# Nanobody variants against immunity protein Imm1

The target was immunity protein Imm1. Its site was a face of beta strands carrying aromatic, aliphatic and charged side chains, bordered by loops and the C-terminal tail.

Target sequence: MVATDSDRTVENPSRTQLHDILADMSFNAPFVIVDRLGGPEPGDYYIQVHLDEDVDPADGHSYIIEFRDGGPDAHFRATTSDDAPWDSVCSPAFDTVVKVVQDWAFQREGWRTALPWEQVRFDS

Starting nanobody: EVQLVESGGGVVQPGGSLRLSCAASGFTSGDLYMSWVRQAPGKGPEWVSSIQLYIGAKLYADSVKGRFTISRDNSKNTLYLQMNSLRPEDTALYYCARDKLAGSWDPSDYSSQGTLVTVSS

The two are predicted to dock like this:
């Protein structure tokens, strides 16, 4: 398993390392990608978090999350947000993102129902 | 600033093949996908294919699955589209673009003239 942002690659990240790389997201490093490497093709199983650039961080936190579950026909997206100030130690949206990524990475229950996932259609 | 230059278009008979290239230069931070988009005369833009820049996940429109192959040369920052079994309906101006999300394209991300593909007998 590999976690990647614009600056670094973390091989076999711990739960804490996943939290820390997600917490380090900023407008200069606005994404984290976690690849499980567990498929016949590259990128069959990954989760990706991107900062929602349409939301001013002074106004709250907003994240766009995508995951792929076995191939291009199983690609899903969700958005989660809150009103917590950027410098707040409490962000329900951030806590949800971290929990989802950690549970996805370590194959724990609950992440599939934690966000309002919608299948992304590429042919429309 | 990202600059995109397409090449490889031309005139080909139905059933023929072409390979398009897109040379990317400049800063691409924050973008996670590169895409091929096409526009036939008198029609709006149509997404063709995308590749995820870090893990290499590939996506194709149903109209081109099995005929077109997207690829990338990481050492040259170059995007390719191998087009096989070409049909008259593939006739279009082809652009490459960068995207932040899968299946998303924004007309403001087009910075190039494109490369023309004409499929006719």
């Amino acid at each position: 398993m590999v976690a990647t942002d614009s600056d670094r690659t973390v091989e076999n990240p711990s739960r804490t390392q996943l939290h820390d790389i997600l917490a380090d997201m900023s407008f200069n490093a606005p994404f984290v990608i976690v690849d499980r490497l567990g498929g016949p093709e590259p990128g069959d199983y990954y989760i990706q978090v991107h900062l929602d650039e349409d939301v001013d961080p002074a106004d709250g936190h907003s994240y766009i999350i995508e995951f792929r579950d076995g191939g291009p026909d199983a690609h899903f997206r969700a958005t989660t947000s809150d009103d917590a100030p950027w410098d707040s130690v409490c962000s329900p949206a951030f806590d949800t993102v971290v929990k989802v990524v950690q549970d996805w990475a370590f194959q724990r229950e609950g992440w599939r129902t934690a966000l309002p996932w919608e299948q992304v259609r590429f042919d429309s | 600033e990202v600059q995109l230059v397409e090449s490889g278009g031309g005139v080909v008979q139905p059933g023929g093949s072409l390979r398009l290239s897109c040379a990317a230069s400049g800063f691409t931070s924050g973008d996670l996908y590169m895409s091929w988009v096409r526009q036939a005369p008198g029609k709006g833009p149509e997404w063709v294919s995308s590749i995820q820049l870090y893990i290499g996940a590939k996506l194709y429109a149903d109209s081109v699955k099995g005929r077109f192959t997207i690829s990338r040369d990481n050492s040259k920052n170059t995007l390719y589209l191998q087009m096989n079994s070409l049909r008259p309906e593939d006739t279009a101006l082809y652009y490459c673009a960068r995207d932040k999300l899968a299946g998303s394209w924004d007309p403001s991300d087009y910075s190039s003239q494109g490369t023309l593909v004409t499929v006719s007998s």

All structures and outcomes here came from computational prediction, and none was confirmed by experiment. Numbering runs sequentially along each chain, without an antibody scheme. Every mutation was in the nanobody, and each mutant was built on and compared with the working design, the best one up to that point.

## The strand face and its bordering loops

Y33->F removed the hydroxyl from a tyrosine that hydrogen-bonded to target Y46 and E66. It was predicted to improve binding, and the mutant became the working design. F33 only grazed target Y46, Q48 and E66, and the hydrogen bond from binder Q52 to target Q48 disappeared. These contacts did not explain the gain, though burying the hydroxyl may have cost more than its bonds repaid.

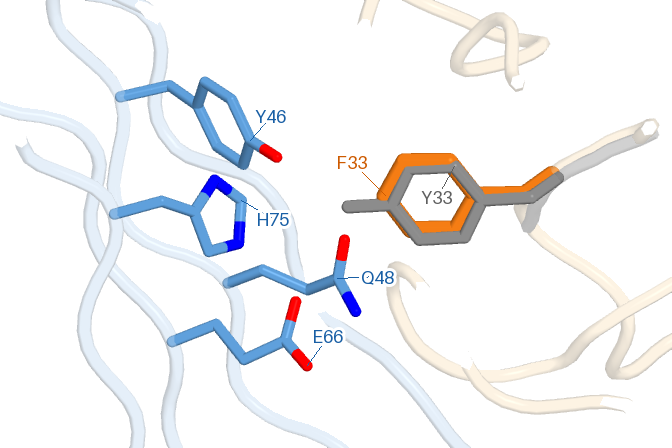
Y33->F, with the old side chain in gray, the new one in orange, and target Y46, Q48, E66 and H75 in blue. Only one of the repeated predictions is pictured each time, with dashes for its possible hydrogen bonds; some don't hold up in repeat predictions, and the text doesn't count them.

S29->I enlarged a serine that lay lightly against target S6, F27, N28, P30 and F31. The predicted consequence was greatly weakened binding, and S29 stayed. The mutant could not be placed reliably on the target, so there were no contacts to interpret. A side chain branched close to the backbone may have been awkward in this binder loop.

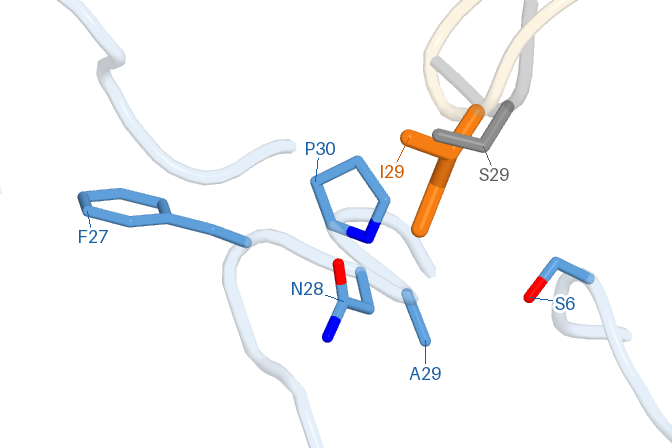
S29->I laid onto the earlier design's pose, beside target S6, F27, N28, A29 and P30.

I55->L moved the branch point of a side chain resting on target I33, D35, G43 and Y46. Against the working design, it was predicted to leave binding essentially unchanged, and it was not adopted. Leucine met the same target residues, while binder L59 gained contact with target H75. The patch apparently accepted either aliphatic shape.

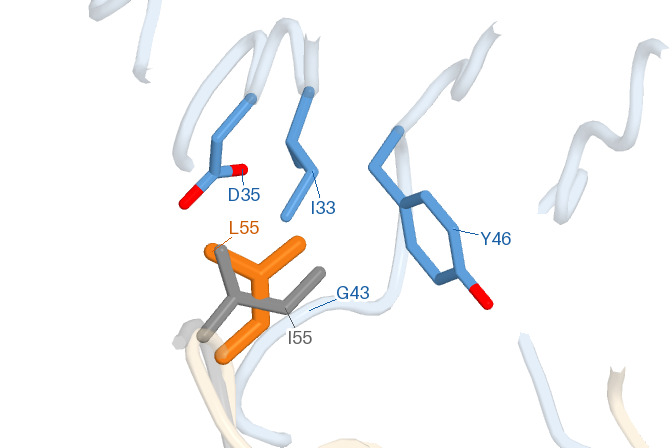
I55->L with target I33, D35, G43 and Y46.

A102->E put an acid in place of an alanine that sat against target H75 and made backbone hydrogen bonds to target E66 and R77. As modelled, it impaired binding severely and was dropped. No dependable model of the complex emerged. Glutamate may have been too large for the space, with its charge uncomfortably near target E66.

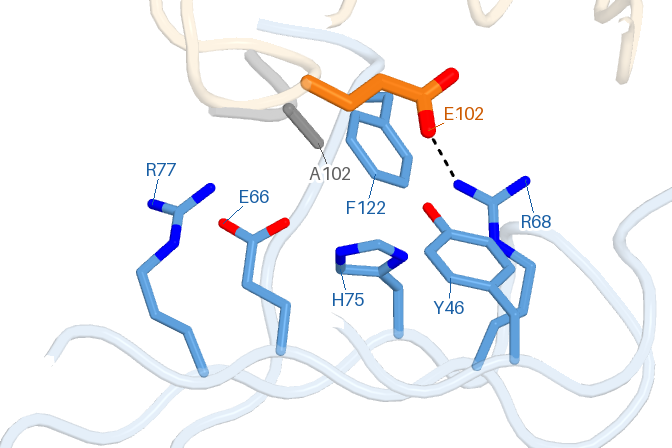
A102->E among target Y46, E66, R68, H75, R77 and F122.

S29->F/I55->V changed both the serine skimming the target loop around P30 and the isoleucine on target I33, D35, G43 and Y46. The computed consequence was preserved binding, and neither mutation was kept. F29 lay against target S6, N28, A29 and P30, V55 held its patch except for target I33, and binder Q52 regained its bond to target Q48. The mutations may have offset each other, but bulk alone seemed not to be the obstacle at position 29.

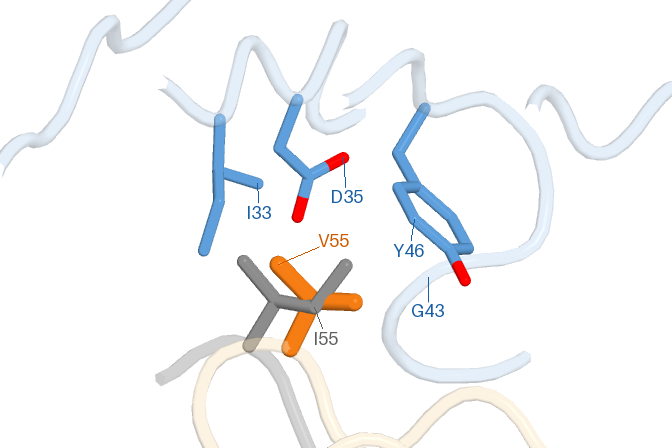
The I55->V mutation of the pair, with target I33, D35, G43 and Y46.

## CDR2 and the adjoining strand

L59->Q replaced a leucine that made only glancing contact with target R68, H75 and F122. It was predicted to give a far better binder than the working design and was carried forward. Q59 hydrogen-bonded to target R68 and leaned on target F122, suggesting that an amide suited this partly polar spot. Elsewhere, binder Q52 bonded to target Q48 again, while target D73 lost both a salt bridge with binder K65 and an unfavorable approach to binder D62.

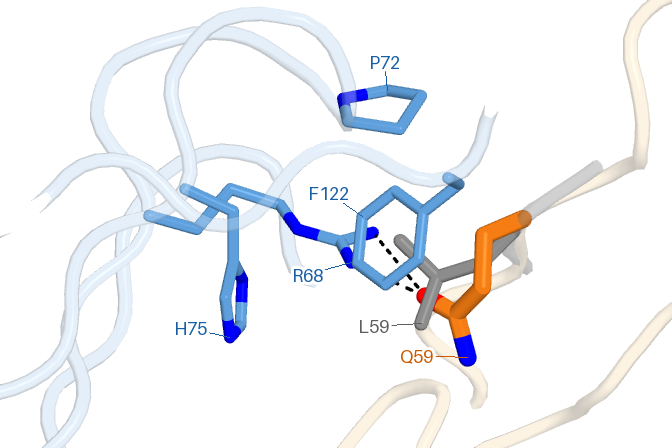
L59->Q beside target R68, P72, H75 and F122.

Y54->F took the hydroxyl off a ring lying on target T4, F31 and I33. It made no real difference to predicted binding, so Y54 remained. Phenylalanine touched the same residues, which implied that the ring supplied the useful contact.

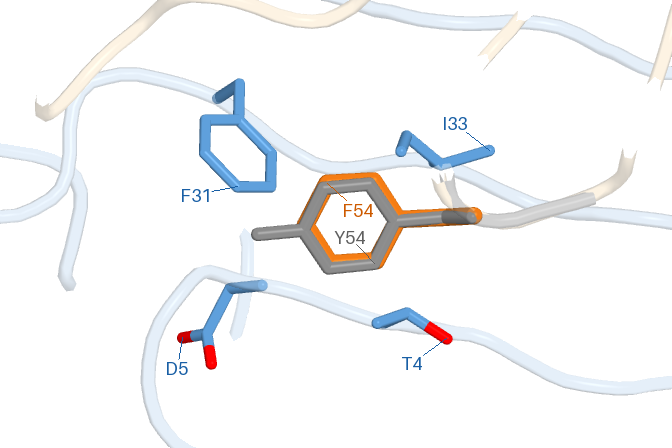
Y54->F with target T4, D5, F31 and I33.

K58->R exchanged basic side chains at a residue whose backbone hydrogen-bonded to target R68. The modelled consequence was binding much as before, and K58 was retained. Arginine kept the backbone bond and added a salt bridge to target E41. Such a pair may earn little at the rim of an interface, where water competes for both charges.

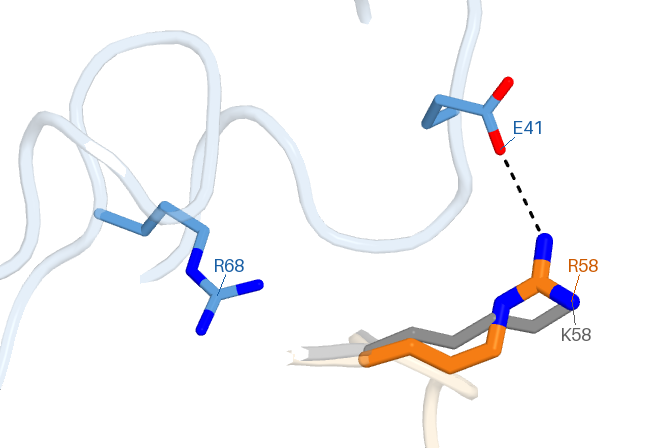
K58->R near target E41 and R68.

Q52->N shortened the amide side chain that hydrogen-bonded to target Q48. Compared with the working design, it was predicted to leave a poorer binder and was set aside. N52 merely brushed target I33 and Q48, and binder I55 lost contact with target G43, although binder K65 recovered its salt bridge. Asparagine probably lacked the reach, but the missing bond may not be the whole explanation, since Y33->F had also lost it.

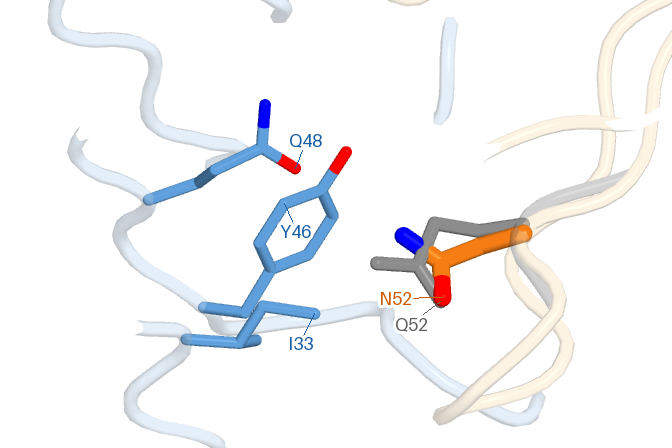
Q52->N with target I33, Y46 and Q48.

## The CDR3 loop

A102->Q lengthened the alanine that now touched target H75 and F122 and bonded through its backbone to target E66 and R77. It was predicted to impair binding, and A102 stayed. Glutamine kept those contacts except the bond to E66, while binder K100 lost a backbone bond to target Q48 and binder Y54 left target T4. Taken with A102->E, this suggested that size was costly here and negative charge made matters worse.

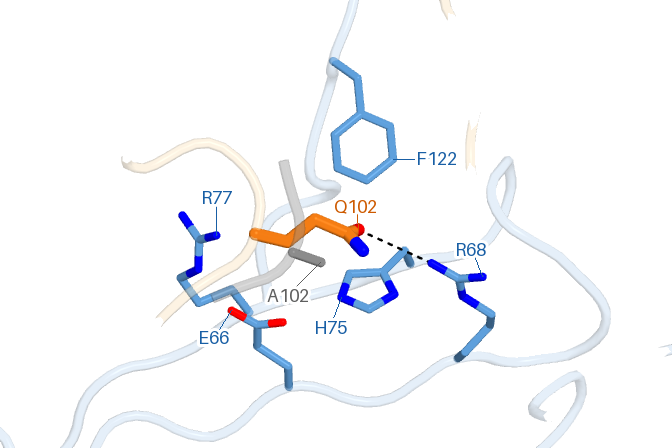
A102->Q among target E66, R68, H75, R77 and F122.

L101->N placed a polar residue where leucine had rested on target I64, E66 and R77. The expected consequence was preserved binding, and the working design stood. N101 touched and hydrogen-bonded to target E66, and binder K100 gained contact with target E53. The new bond may have made up for the lost nonpolar packing.

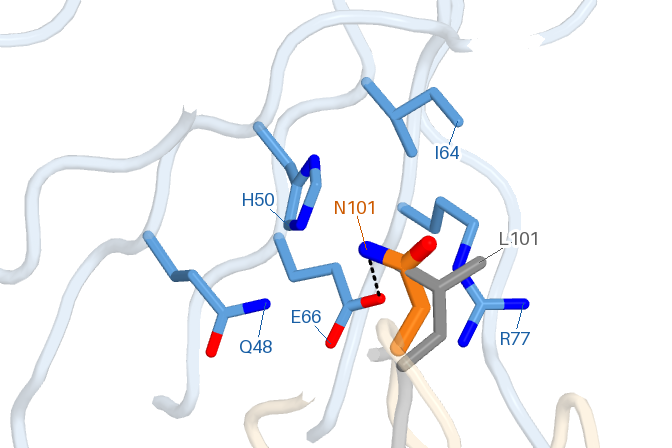
L101->N with target Q48, H50, I64, E66 and R77.

L101->S cut the same leucine, on target I64, E66 and R77, down to a small alcohol. The mutant was predicted to bind about as well as the working design and was not taken forward. Serine also hydrogen-bonded to target E66, supporting the idea that a polar bond could substitute for bulk here.

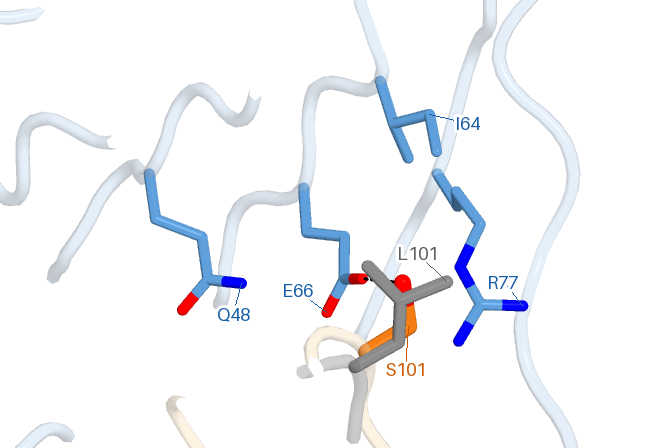
L101->S with target Q48, I64, E66 and R77.

## The surface around target F31 and I33

I55->G removed the side chain that covered target I33, D35, G43 and Y46. As modelled, it weakened binding a great deal and was rejected. Glycine made only faint contact with target D35, P42 and G43, and binder A102 lost its backbone bond to target E66. Since leucine had been tolerated, as had valine in a double mutant, the position seemed to need some aliphatic bulk. Glycine may also have loosened the loop.

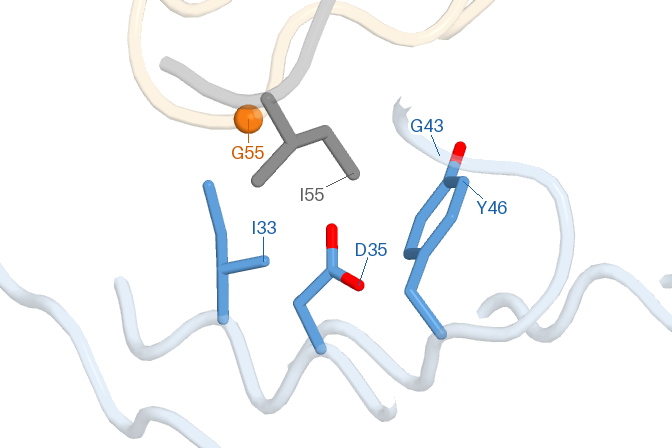
I55->G beside target I33, D35, G43 and Y46.

L32->R/F33->Y replaced a leucine seated on target F31, Q48 and H50 and restored the hydroxyl to a ring just touching target Y46, Q48 and E66. The predicted consequence was much weaker binding, and both mutations were discarded. The binder's placement became too uncertain to read. Tyrosine had already fared worse at position 33, and burying arginine near target F31 may have added a penalty, but L32->R was never tested alone.

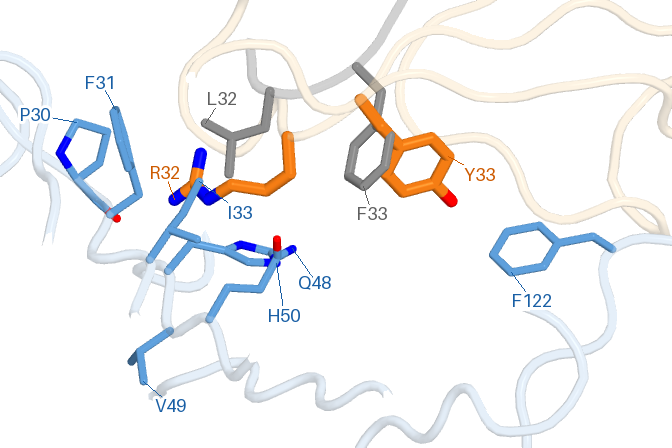
L32->R/F33->Y with target residues including P30, F31, I33, Q48 and H50.

G30->L/Y54->I altered a glycine whose backbone hydrogen-bonded to target H50 and the tyrosine on target T4, F31 and I33. Against the working design, the pair was predicted to make a poorer binder and was not kept. L30 touched target P30 but lacked the backbone bond, and I54 reached target T4 and I33 but no longer F31. Either loss, or both, could have been responsible.

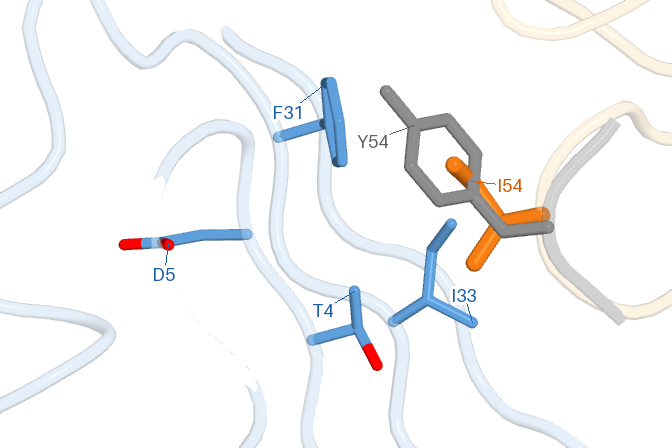
The Y54->I mutation of the pair, with target T4, D5, F31 and I33.

## The surface around target R68 and R77

K58->T/L101->V changed the lysine whose backbone bonded to target R68 and the leucine on target I64, E66 and R77. It had no real effect on computed binding, and neither mutation was adopted. T58 kept the backbone bond, and V101 still met target E66 and R77. The result fitted the tolerance both positions had already shown.

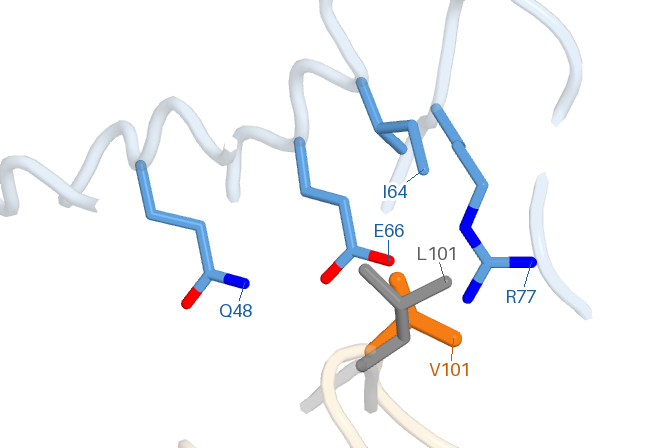
The L101->V mutation of the pair, with target Q48, I64, E66 and R77.

K58->V/Q59->Y replaced that same lysine along with the glutamine that hydrogen-bonded to target R68 and touched target F122. The computed consequence was strengthened binding, and this mutant became the working design. V58 kept the backbone bond, while Y59 nestled against target R68, P72, H75 and F122 and hydrogen-bonded to H75. Binder W47, S50 and A57 gained contacts with target D123, F122 and R68 respectively, though some packing on target T4, I33 and Y46 was lost. The contacts pointed toward the tyrosine, but neither mutation was tested alone.

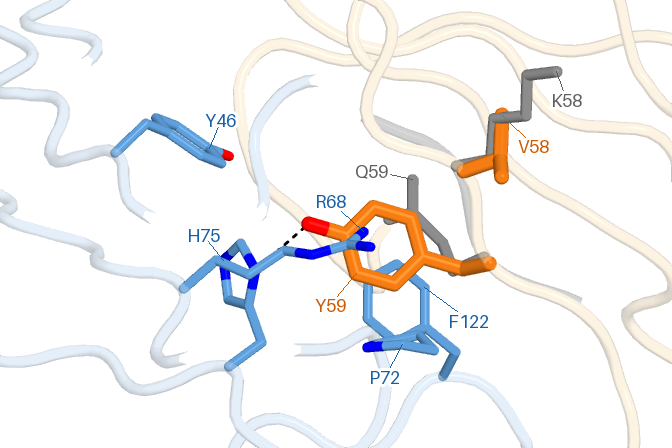
K58->V/Q59->Y among target Y46, R68, P72, H75 and F122.

Y59->E substituted an acid for the ring lodged among target R68, P72, H75 and F122. It was predicted to leave a far poorer binder than the working design, so Y59 stayed. E59 formed a salt bridge with target R68 and still touched target P72 and F122, but lost H75. Binder A57 and V58 lost their contacts with target R68, and binder Q52 its bond to target Q48. The charge pair apparently could not replace the ring and the interactions around it.

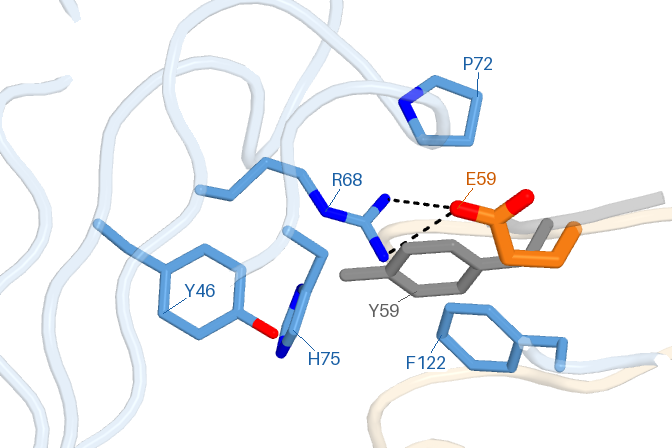
Y59->E among target Y46, R68, P72, H75 and F122.

## The interface as a whole

The best design overall was Y33->F/K58->V/L59->Y relative to the starting nanobody. It was predicted to bind far better than the start, and its interface was modelled with confidence.

Final nanobody: EVQLVESGGGVVQPGGSLRLSCAASGFTSGDLFMSWVRQAPGKGPEWVSSIQLYIGAVYYADSVKGRFTISRDNSKNTLYLQMNSLRPEDTALYYCARDKLAGSWDPSDYSSQGTLVTVSS

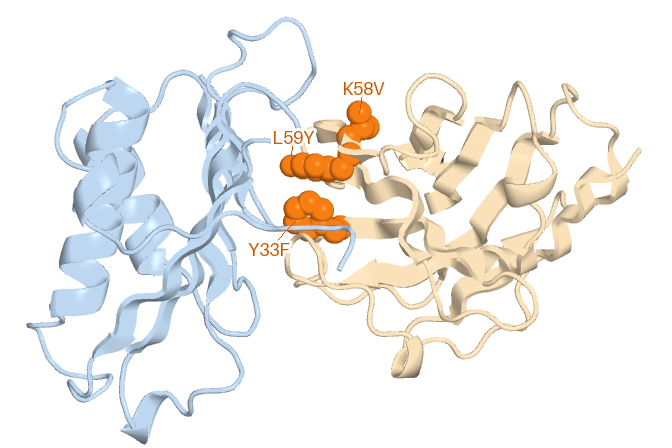
The final complex, with the target in pale blue, the binder in pale orange, and side chains that differ from the start as orange spheres.

The predictions favored a neutral side chain at binder position 59 that could both pack and hydrogen-bond among target R68, H75 and F122. Glutamine served well, and tyrosine, alongside V58, served best. On the strand face they favored phenylalanine over tyrosine at binder position 33, the reach of glutamine at 52, an aliphatic side chain at 55 and a small residue, alanine, at 102.

Binder G30, L32 and an aromatic ring at 54 also looked worth keeping against target F31 and H50, although the losses there came from double mutants. Binder W47, S50 and W105 on the target's tail, and binder K100 paired with target E53, contributed contacts but were never varied. Positions 58 and 101 accepted every replacement tried.

The predictions disfavored glutamate at binder position 59 or 102, glutamine at 102, asparagine at 52, glycine at 55, isoleucine at 29, and R32 combined with Y33. New salt bridges brought no predicted gain at either 58 or 59, so close fit and intact backbone hydrogen bonds appeared to be better guides than charge pairing on this target.